# Reshaping an antibody against a helical chemotaxis protein

Our target was a chemotaxis protein from Caulobacteraceae, or possibly one domain of it: MLSRSRTLLTAVSDELAEIRAQVDELSGLTSELMGYCPPEKLSGVMARIQDFDLLIQRLDGLSGLSAALGAGVPMDTALQVLTLTDQSNRLSPGATQASADKASGDLMLFD

Our starting binder was an antibody Fv: VH: QVQLVQSGAEVKKPGASVKVSCKAFGYTFTTYDIHWVRQAPGQGLEWVGWIDPKSGETNYAQKFQGRVTMTRDTSISTAYMELSRLRSDDTAVYYCARGWKILSKLDIWGQGTMVTVSS VL: DIQMTQSPSSVSASVGDRVTIACRASESVQYSLNWYQQRPGKAPQLLIYAALLLGSGVPSRFSGSGSGTDFTLTINSLQPEDFATYYCQQSGSYPYTFGGGTKLEIK

Modelled complex:
Amino acid sequence: MLSRSRTLLTAVSDELAEIRAQVDELSGLTSELMGYCPPEKLSGVMARIQDFDLLIQRLDGLSGLSAALGAGVPMDTALQVLTLTDQSNRLSPGATQASADKASGDLMLFD
Amino acid sequence: QVQLVQSGAEVKKPGASVKVSCKAFGYTFTTYDIHWVRQAPGQGLEWVGWIDPKSGETNYAQKFQGRVTMTRDTSISTAYMELSRLRSDDTAVYYCARGWKILSKLDIWGQGTMVTVSS
Amino acid sequence: DIQMTQSPSSVSASVGDRVTIACRASESVQYSLNWYQQRPGKAPQLLIYAALLLGSGVPSRFSGSGSGTDFTLTINSLQPEDFATYYCQQSGSYPYTFGGGTKLEIK
């Protein structure tokens, strides 16, 4: 048992959740800008909002992973909390470079 | 797998209370709101209110103010909605849904809990 | 309260059709407008948020447009699984309110 290491992992999870909350606020500001945005710039603002949504999901994945490890969940089981394919690939032991594409779930949605 | 699982169907008499539970899986419970939305048989959707699981803050539609109480237990990732002084027109399916804090989109819904109020 | 009015209340269409559904708010909600799909006997599912943005997992044949008080959901090339009831919902002012729904039926 490494109680100190598990305590640190719980603290990292909490830190990631706080960072996620800050990203929520930035996403909110970006969505407010839709109301002031010239029509020709609107698609760019929409793309940024969706980038923030993806970033939030990545932060949630890391926070959940760190929380599971802090609670003593075995590594292979803890990695199952990751819902984004690219993130799971990057964090797998012995991982090769990810395909560099956005999450595979989003690919299903856009085509 | 991100999901919300609700307690089972309830049958109540007028004047009674009902408490519906909503357990969250697969995400950090305190980083999203939980909204409650009901749907009477054959009818549309009606927003009841929300709870912020981190602070316990709530916001209720005025129609339900005084009869609804939303609570949570963060240790088991569960939200609750209690509706008191039930009447026959409270018969509905009650849904919980995960809401994003800034945009208030309800992206994950529970399966619904049928509450039937009859004499 | 902001009243949300959907039209039509029902529409009959064939696979492959283009369908539009309108939603009007009694006062401006800017872009704070979501669309949900509800199949019979199922919970609602998010389609569109912030008036314009596709929810996760939502096919690109769905699109949202509008701002302020007038909003439209468009389904291009209707599929068999799209036969459901559609609701708009404003989140610009408490209490959040839903439109009355539009039932999309197979012709």
């Amino acid at each position: 048992m490494l109680s100190r290491s598990r305590t640190l992992l719980t603290a990292v999870s909490d830190e990631l959740a706080e960072i996620r909350a800050q990203v929520d606020e930035l996403s909110g500001l970006t969505s407010e800008l839709m109301g002031y945005c010239p029509p020709e710039k609107l698609s760019g603002v929409m793309a940024r909002i969706q980038d923030f949504d993806l970033l939030i999901q990545r932060l949630d994945g890391l926070s959940g992973l760190s929380a599971a490890l802090g609670a003593g969940v075995p590594m292979d089981t803890a990695l199952q909390v990751l819902t984004l394919t690219d993130q799971s690939n990057r964090l797998s032991p012995g991982a090769t470079q990810a395909s560099a594409d956005k999450a595979s779930g989003d690919l299903m949605l856009f085509d | 797998q991100v999901q919300l699982v609700q307690s089972g169907a309830e049958v109540k008499k007028p004047g009674a209370s009902v408490k519906v539970s909503c357990k969250a899986f697969g995400y950090t419970f305190t980083t999203y709101d939980i909204h409650w939305v009901r749907q009477a048989p054959g009818q549309g959707l009606e927003w009841v209110g929300w709870i912020d699981p981190k602070s316990g803050e709530t916001n209720y539609a005025q129609k339900f103010q005084g009869r609804v109480t939303m609570t949570r237990d963060t240790s088991i990732s569960t939200a609750y909605m209690e509706l008191s002084r039930l009447r026959s027109d409270d018969t509905a399916v009650y849904y919980c849904a995960r809401g994003w804090k800034i945009l208030s989109k309800l992206d994950i819904w529970g399966q619904g809990t049928m509450v039937t109020v009859s004499s | 309260d902001i009243q949300m009015t959907q039209s039509p209340s029902s529409v009959s269409a064939s696979v492959g059709d283009r369908v539009t559904i309108a939603c009007r708010a009694s006062e401006s909600v800017q872009y704070s407008l979501n669309w949900y799909q509800q199949r019979p006997g199922k919970a609602p599912q998010l389609l569109i948020y912030a008036a314009l943005l596709l929810g996760s997992g939502v096919p690109s044949r769905f699109s949202g447009s509008g701002s302020g008080t007038d909003f439209t959901l468009t389904i291009n090339s209707l599929q068999p699984e799209d036969f459901a009831t559609y609701y708009c919902q404003q989140s610009g002012s408490y209490p959040y309110t839903f439109g009355g729904g539009t039932k999309l039926e197979i012709k």

The site was helical, with acidic residues such as D24, D53 and D60 alongside a hydrophobic patch of M34, L42, M46 and I49. Numbering ran sequentially along each chain, without an antibody scheme.

Every structure here, and every gain, loss or lack of change, was computed rather than measured. Each mutant was compared with the template, meaning the best design so far.

## Heavy-chain T28I and W100D, light-chain L52M

We began with W100D, at a heavy-chain tryptophan lying against target D53 and I56. Light-chain L52M replaced a leucine touching target L42 and M46, while heavy-chain T28I altered a residue without a steady partner.

This mutant was predicted to bind far worse and could not be placed reliably. An aspartate near target D53 may have been repelled.

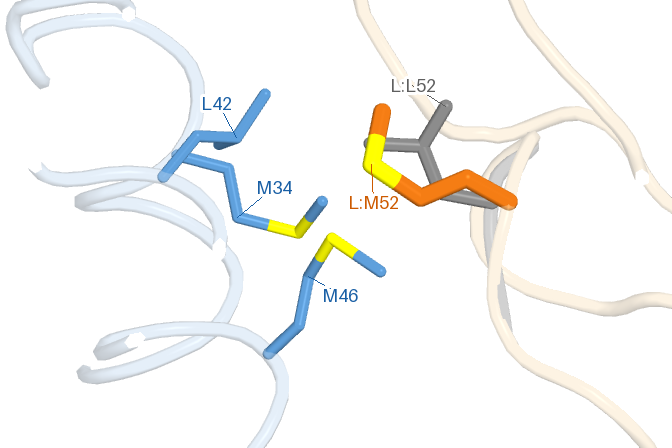
Light-chain L52M in the template's pose near target M34, L42 and M46, with the old side chain gray, the new orange and target residues blue. Dashes in these pictures mark polar contacts in a single prediction; only those that persist from model to model count as bonds in the text.

## Heavy-chain W100H and I102L

Next, heavy-chain W100H put a smaller ring beside target D53 and I56, and I102L rebranched a side chain resting on target D24 and G28.

Predicted binding was far worse. With no trustworthy pose, we could not tell whether either mutation or their combination was responsible.

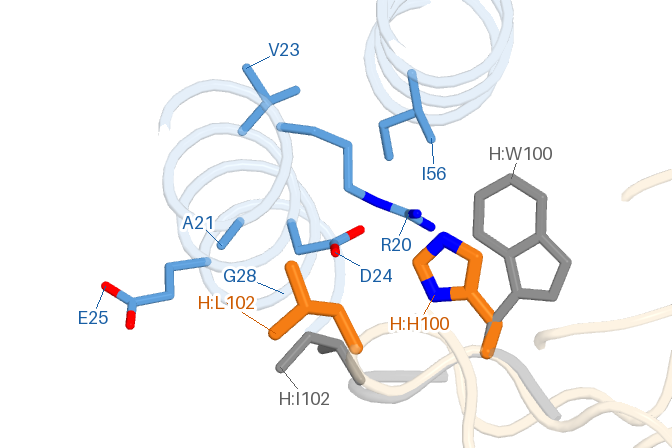
Heavy-chain W100H and I102L in the template's pose, near target D24, G28 and I56.

## Heavy-chain T31I, W100R and L106F

In the heavy chain, T31I removed a hydroxyl from a residue hydrogen-bonded to target R20, W100R replaced the ring against target D53 and I56, and L106F enlarged a residue without steady contact.

The mutant was predicted to bind worse, and its placement was uncertain. Offering a positive charge to an acidic surface was apparently insufficient in this combination.

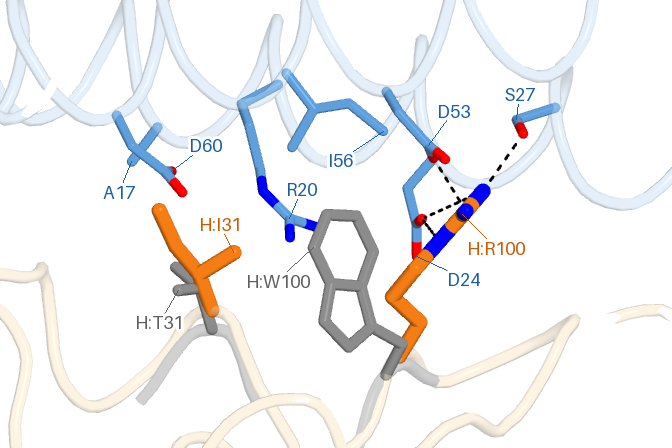
Heavy-chain W100R and T31I with target R20, D53 and I56.

## Heavy-chain I102P, light-chain Y31L and Y49R

Heavy-chain I102P introduced proline where isoleucine met target D24 and G28. Light-chain Y31L replaced a ring on target M34 and G35, and light-chain Y49R replaced a hydrogen-bond partner of target D53.

Binding was computed to be far worse, with no dependable pose. Proline may have constrained the loop, while losing the tyrosines could have cost packing and hydrogen bonding.

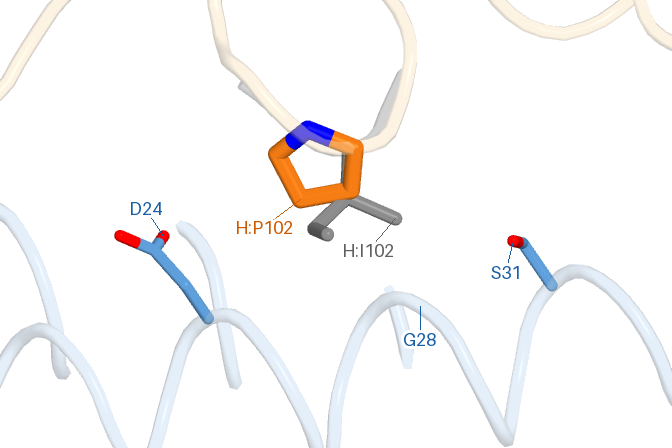
Heavy-chain I102P in the template's pose, near target D24, G28 and S31.

## Heavy-chain T31S and Y32N, light-chain S56T

Heavy-chain T31S and Y32N shrank residues hydrogen-bonded to target R20 and D60, respectively. Light-chain S56T changed a serine with no consistent partner.

Together they were predicted to bind far worse, leaving the new contacts unresolved. Asparagine can hydrogen-bond, but it probably lacked tyrosine's reach toward target D60.

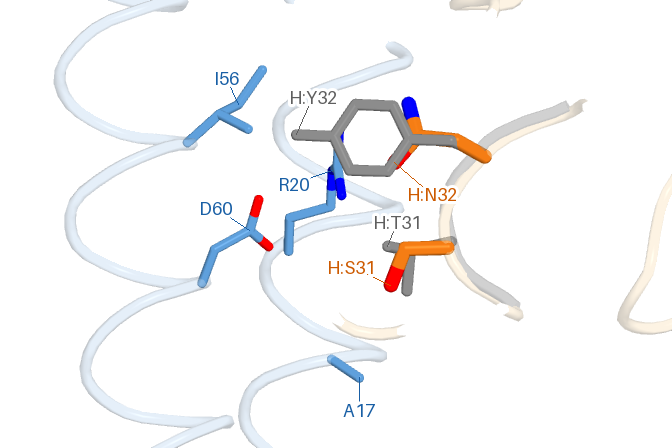
Heavy-chain T31S and Y32N in the template's pose, near target R20 and D60.

## Heavy-chain Y32T and W100Y, light-chain L53V

Here heavy-chain Y32T shortened the partner of target D60, and W100Y exchanged the ring on target D53 and I56. Light-chain L53V trimmed a leucine nestled against target M46, I49 and Q50.

The prediction was far worse binding, without a credible pose. Every replacement was smaller, so gaps may have opened across the interface.

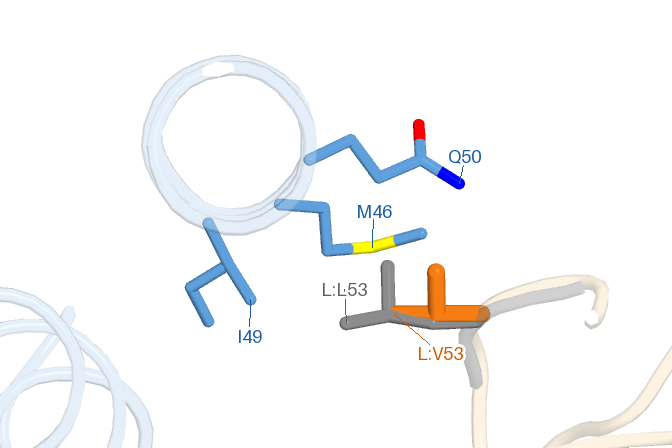
Light-chain L53V in the template's pose, near target M46, I49 and Q50.

## Heavy-chain Y32D, W100L and K105N

These heavy-chain mutations all faced acids. Y32D replaced the hydrogen-bond partner of target D60, W100L the ring on target D53 and I56, and K105N a lysine salt-bridged to that same D53.

This mutant was expected to bind far worse, and no clear arrangement emerged. Adding negative charge while removing positive charge probably suited this surface poorly.

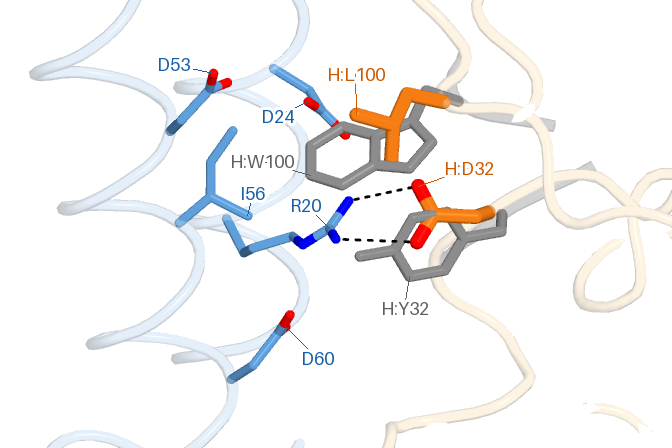
Heavy-chain Y32D and W100L with target D53, I56 and D60.

## Heavy-chain L103G, light-chain Y31I and L52V

Heavy-chain L103G deleted a side chain touching target S31. Light-chain Y31I changed the residue on target M34 and G35, and L52V the one on target L42 and M46.

Modelled binding was far worse, with no reliable contacts to inspect. Lost hydrophobic bulk and a more flexible loop were both plausible causes.

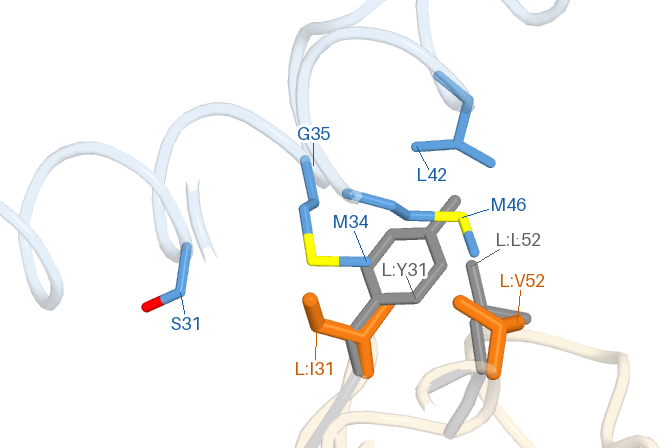
Light-chain Y31I and L52V in the template's pose, near target M34, G35, L42 and M46.

## Heavy-chain W100H, light-chain Y31F

Heavy-chain W100H, at the contact with target D53 and I56, now accompanied light-chain Y31F, which took the hydroxyl off the ring against target M34 and G35.

The pair was predicted to bind far worse and gave no convincing pose. This template may have depended on tryptophan's broad surface, although neither mutation was tested alone.

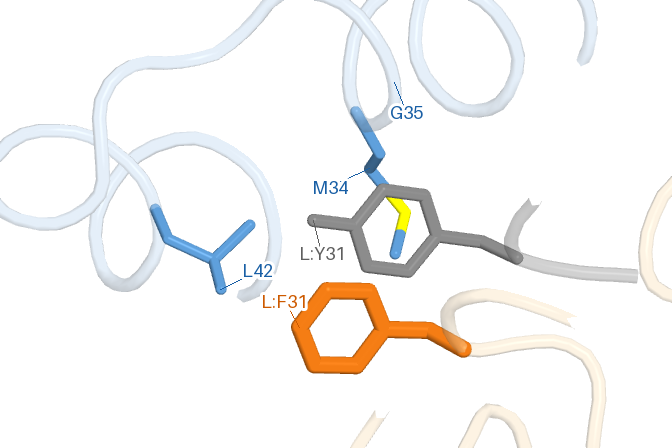
Light-chain Y31F with target M34, G35 and L42.

## Heavy-chain R98K and I102L

Heavy-chain R98K preserved the charge at a position without steady target contact, and I102L preserved the size of the residue on target D24 and G28.

Predicted binding came out far worse, and the pose was uncertain. The contacts did not explain so large an effect. Our starting design remained the template.

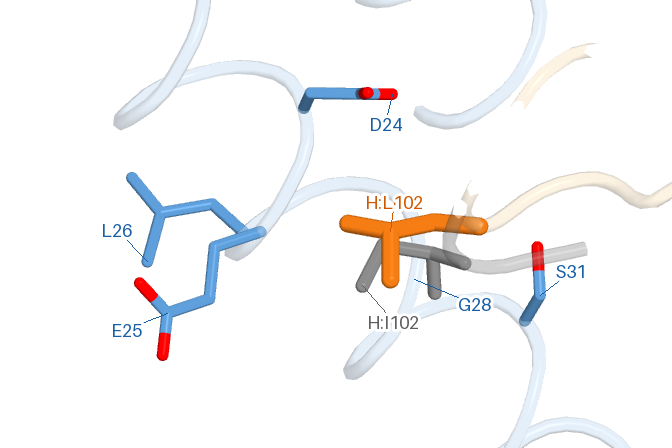
Heavy-chain I102L with target D24, E25 and G28.

## Heavy-chain L103F, light-chain Y31F and Y96F

This mutant introduced phenylalanines: heavy-chain L103F against target S31, light-chain Y31F against target M34 and G35, and light-chain Y96F at a position with no regular partner.

It was predicted to bind better and became the template. Heavy-chain F103 stayed on target S31, light-chain F31 additionally reached target L42, and light-chain F96 remained unengaged. Better hydrophobic packing may have outweighed the loss of heavy-chain T31's hydrogen bond to target R20 and heavy-chain I102's contact with target D24, though no single mutation could be credited.

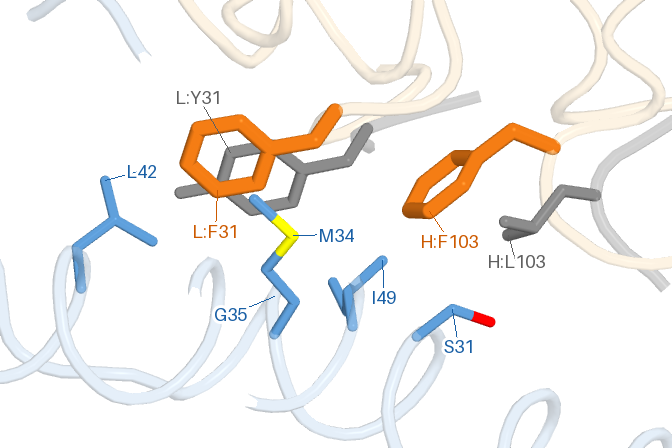
Light-chain Y31F and heavy-chain L103F with target S31, M34, G35 and L42.

## Heavy-chain W100H, S104N and L106F

On this template, heavy-chain W100H replaced a tryptophan covering target D53, I56 and Q57. S104N and L106F altered residues of the same loop that lacked steady target contacts.

The mutant was predicted to bind better, and all three mutations were carried forward. Heavy-chain H100 only grazed target D24 and I56, while N104 and F106 found no lasting partners. But the pose shifted: heavy-chain T28 met target A17, heavy-chain T31 moved from target R20 to E18, and the heavy-chain K101 backbone hydrogen-bonded to target D24.

Remember that W100H had appeared in poorer mutants. Its effect seemed to depend on the surrounding residues, which here may have let the loop settle differently.

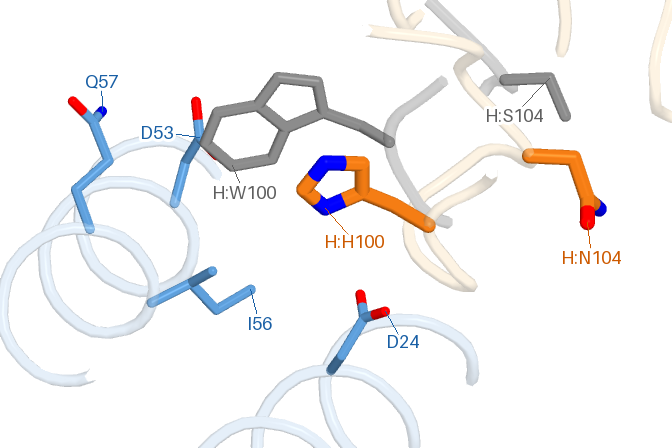
Heavy-chain W100H and S104N with target D24, D53, I56 and Q57.

## Heavy-chain H100F and F103L

Heavy-chain H100F replaced the histidine brushing target D24 and I56. F103L restored leucine where phenylalanine now touched target S31, M34 and I49.

Binding was predicted to be far worse, with no secure placement. The shifted pose may have relied on the ring at heavy-chain 103, or disfavored a nonpolar ring near target D24.

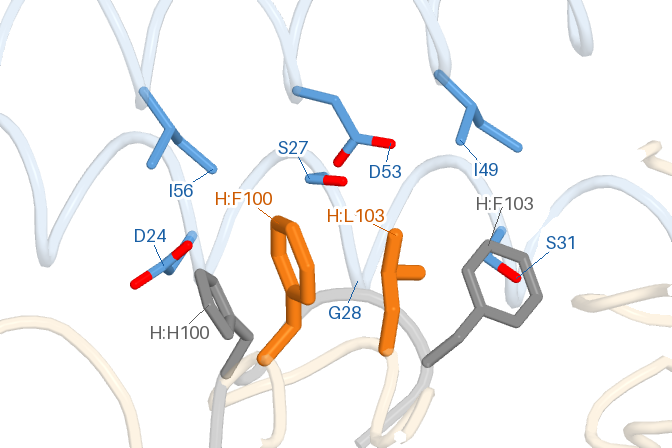
Heavy-chain F103L and H100F with target D24, S31, I49 and I56.

## Heavy-chain F103L, light-chain L52I and L54I

Heavy-chain F103L removed the ring on target S31, M34 and I49. Alongside it, light-chain L52I reshaped a contact with target M46, and L54I changed a residue with no steady partner.

This mutant was computed to bind far worse, its pose unresolved. Sharing F103L with the previous mutant strengthened the case for phenylalanine without isolating it.

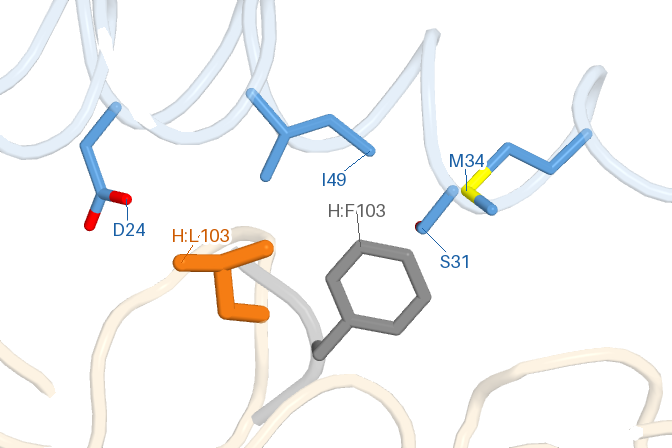
Heavy-chain F103L in the template's pose, near target S31, M34 and I49.

## Heavy-chain D33N and I102L

Heavy-chain D33N neutralized an aspartate without consistent target contact. I102L changed a heavy-chain residue that lay against target S27 and I49 and hydrogen-bonded through its backbone to target D24.

Predicted binding was better, making this the new template. Heavy-chain L102 kept the backbone bond and target S27, but traded target I49 for D53. Heavy-chain K101 gained a salt bridge to target E25, heavy-chain F103 reached target T30, and heavy-chain T31 left target E18.

Heavy-chain N33 had no steady partner, but removing a charge may have eased repulsion from the acidic site. Like W100H, I102L had fared badly in different company.

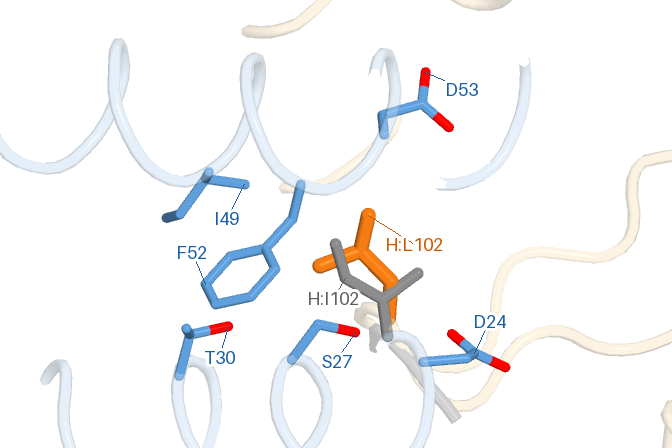
Heavy-chain I102L with target D24, S27, I49 and D53.

## Heavy-chain Y32T and R98Y, light-chain S32K

Heavy-chain Y32T replaced a tyrosine resting on target R20 and hydrogen-bonded to D60. Heavy-chain R98Y and light-chain S32K changed residues that skimmed target D60 and S31, respectively.

The result was far worse predicted binding, despite a new salt bridge from light-chain K32 to target E32 and a hydrogen bond from heavy-chain T28 to target S63. Heavy-chain T32 and Y98 made only glancing contact. Hydrogen bonds from heavy-chain positions 31, 32 and 102 to target R20, D60 and D24 disappeared, probably outweighing the gains.

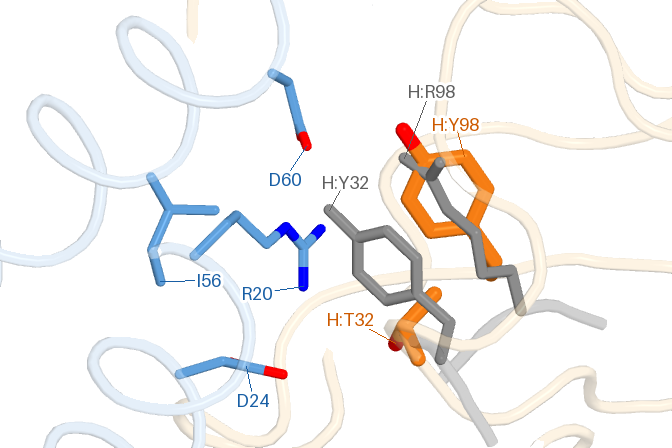
Heavy-chain Y32T and R98Y with target R20, D24 and D60.

## Heavy-chain Y32L, L102Y and F103Y

In the heavy chain, Y32L replaced the partner of target R20 and D60, and L102Y enlarged the residue at target D24, S27 and D53. F103Y added a hydroxyl against target T30, S31, M34 and I49.

We saw far worse predicted binding and no reliable pose. Leucine could not supply tyrosine's hydrogen bond, and the new tyrosines may have crowded the interface.

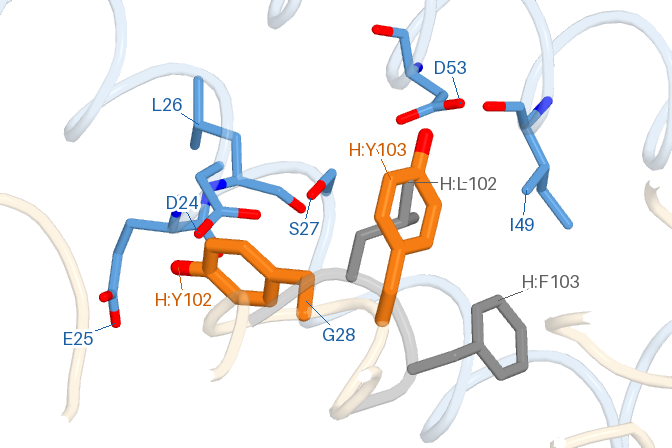
Heavy-chain L102Y and F103Y in the template's pose, near target D24, S27, I49 and D53.

## Heavy-chain F103D, light-chain F31R and S32K

Heavy-chain F103D replaced the ring on target T30, S31, M34 and I49. Light-chain F31R replaced the ring on target M34, L42 and M46, and S32K changed a serine grazing target S31.

This mutant was predicted to bind far worse and could not be positioned with confidence. Burying charges against the hydrophobic patch was probably costly.

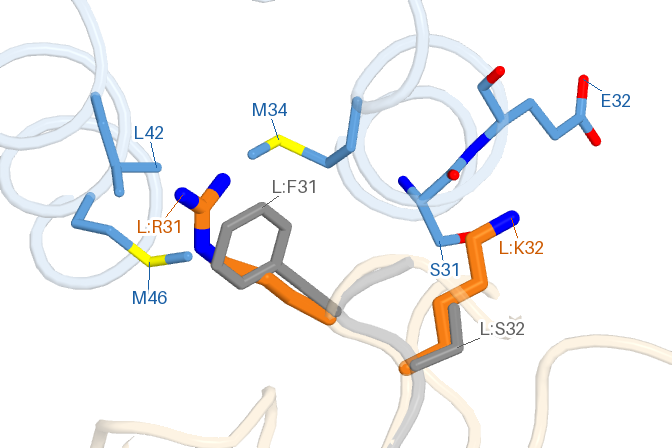
Light-chain F31R and S32K in the template's pose, near target E32, M34, L42 and M46.

## The resulting design and what the target favored

The best design carried heavy-chain D33N, W100H, I102L, L103F, S104N and L106F, with light-chain Y31F and Y96F: VH: QVQLVQSGAEVKKPGASVKVSCKAFGYTFTTYNIHWVRQAPGQGLEWVGWIDPKSGETNYAQKFQGRVTMTRDTSISTAYMELSRLRSDDTAVYYCARGHKLFNKFDIWGQGTMVTVSS VL: DIQMTQSPSSVSASVGDRVTIACRASESVQFSLNWYQQRPGKAPQLLIYAALLLGSGVPSRFSGSGSGTDFTLTINSLQPEDFATYYCQQSGSYPFTFGGGTKLEIK

It was predicted to bind far better than the start, with moderate confidence in the modelled interface.

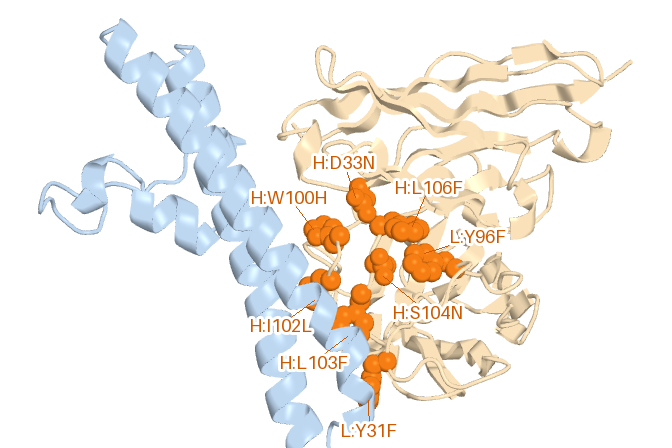
The final complex, with the target pale blue, the binder pale orange and side chains differing from the start as orange spheres.

So what did this target want? Over its hydrophobic patch, the predictions favored phenylalanines at heavy-chain 103 and light-chain 31, supported by light-chain leucines 52 and 53.

Around the acids, they favored hydrogen-bond donors and positive charges. Heavy-chain Y32 reached target D60, heavy-chain K105 and light-chain Y49 held target D53, and heavy-chain K54 and K101 paired with target E18 and E25. The backbone of heavy-chain K101 and L102 engaged target D24, while heavy-chain T31 hydrogen-bonded to target R20.

The predictions disfavored combinations that replaced heavy-chain Y32, added acids opposite acids, or shrank or charged the side chains on the hydrophobic patch. Because mutations always came in groups, these preferences remained inferences. Heavy-chain H100 and L102 were favored only in particular backgrounds, which argued for judging each mutation together with its neighbors.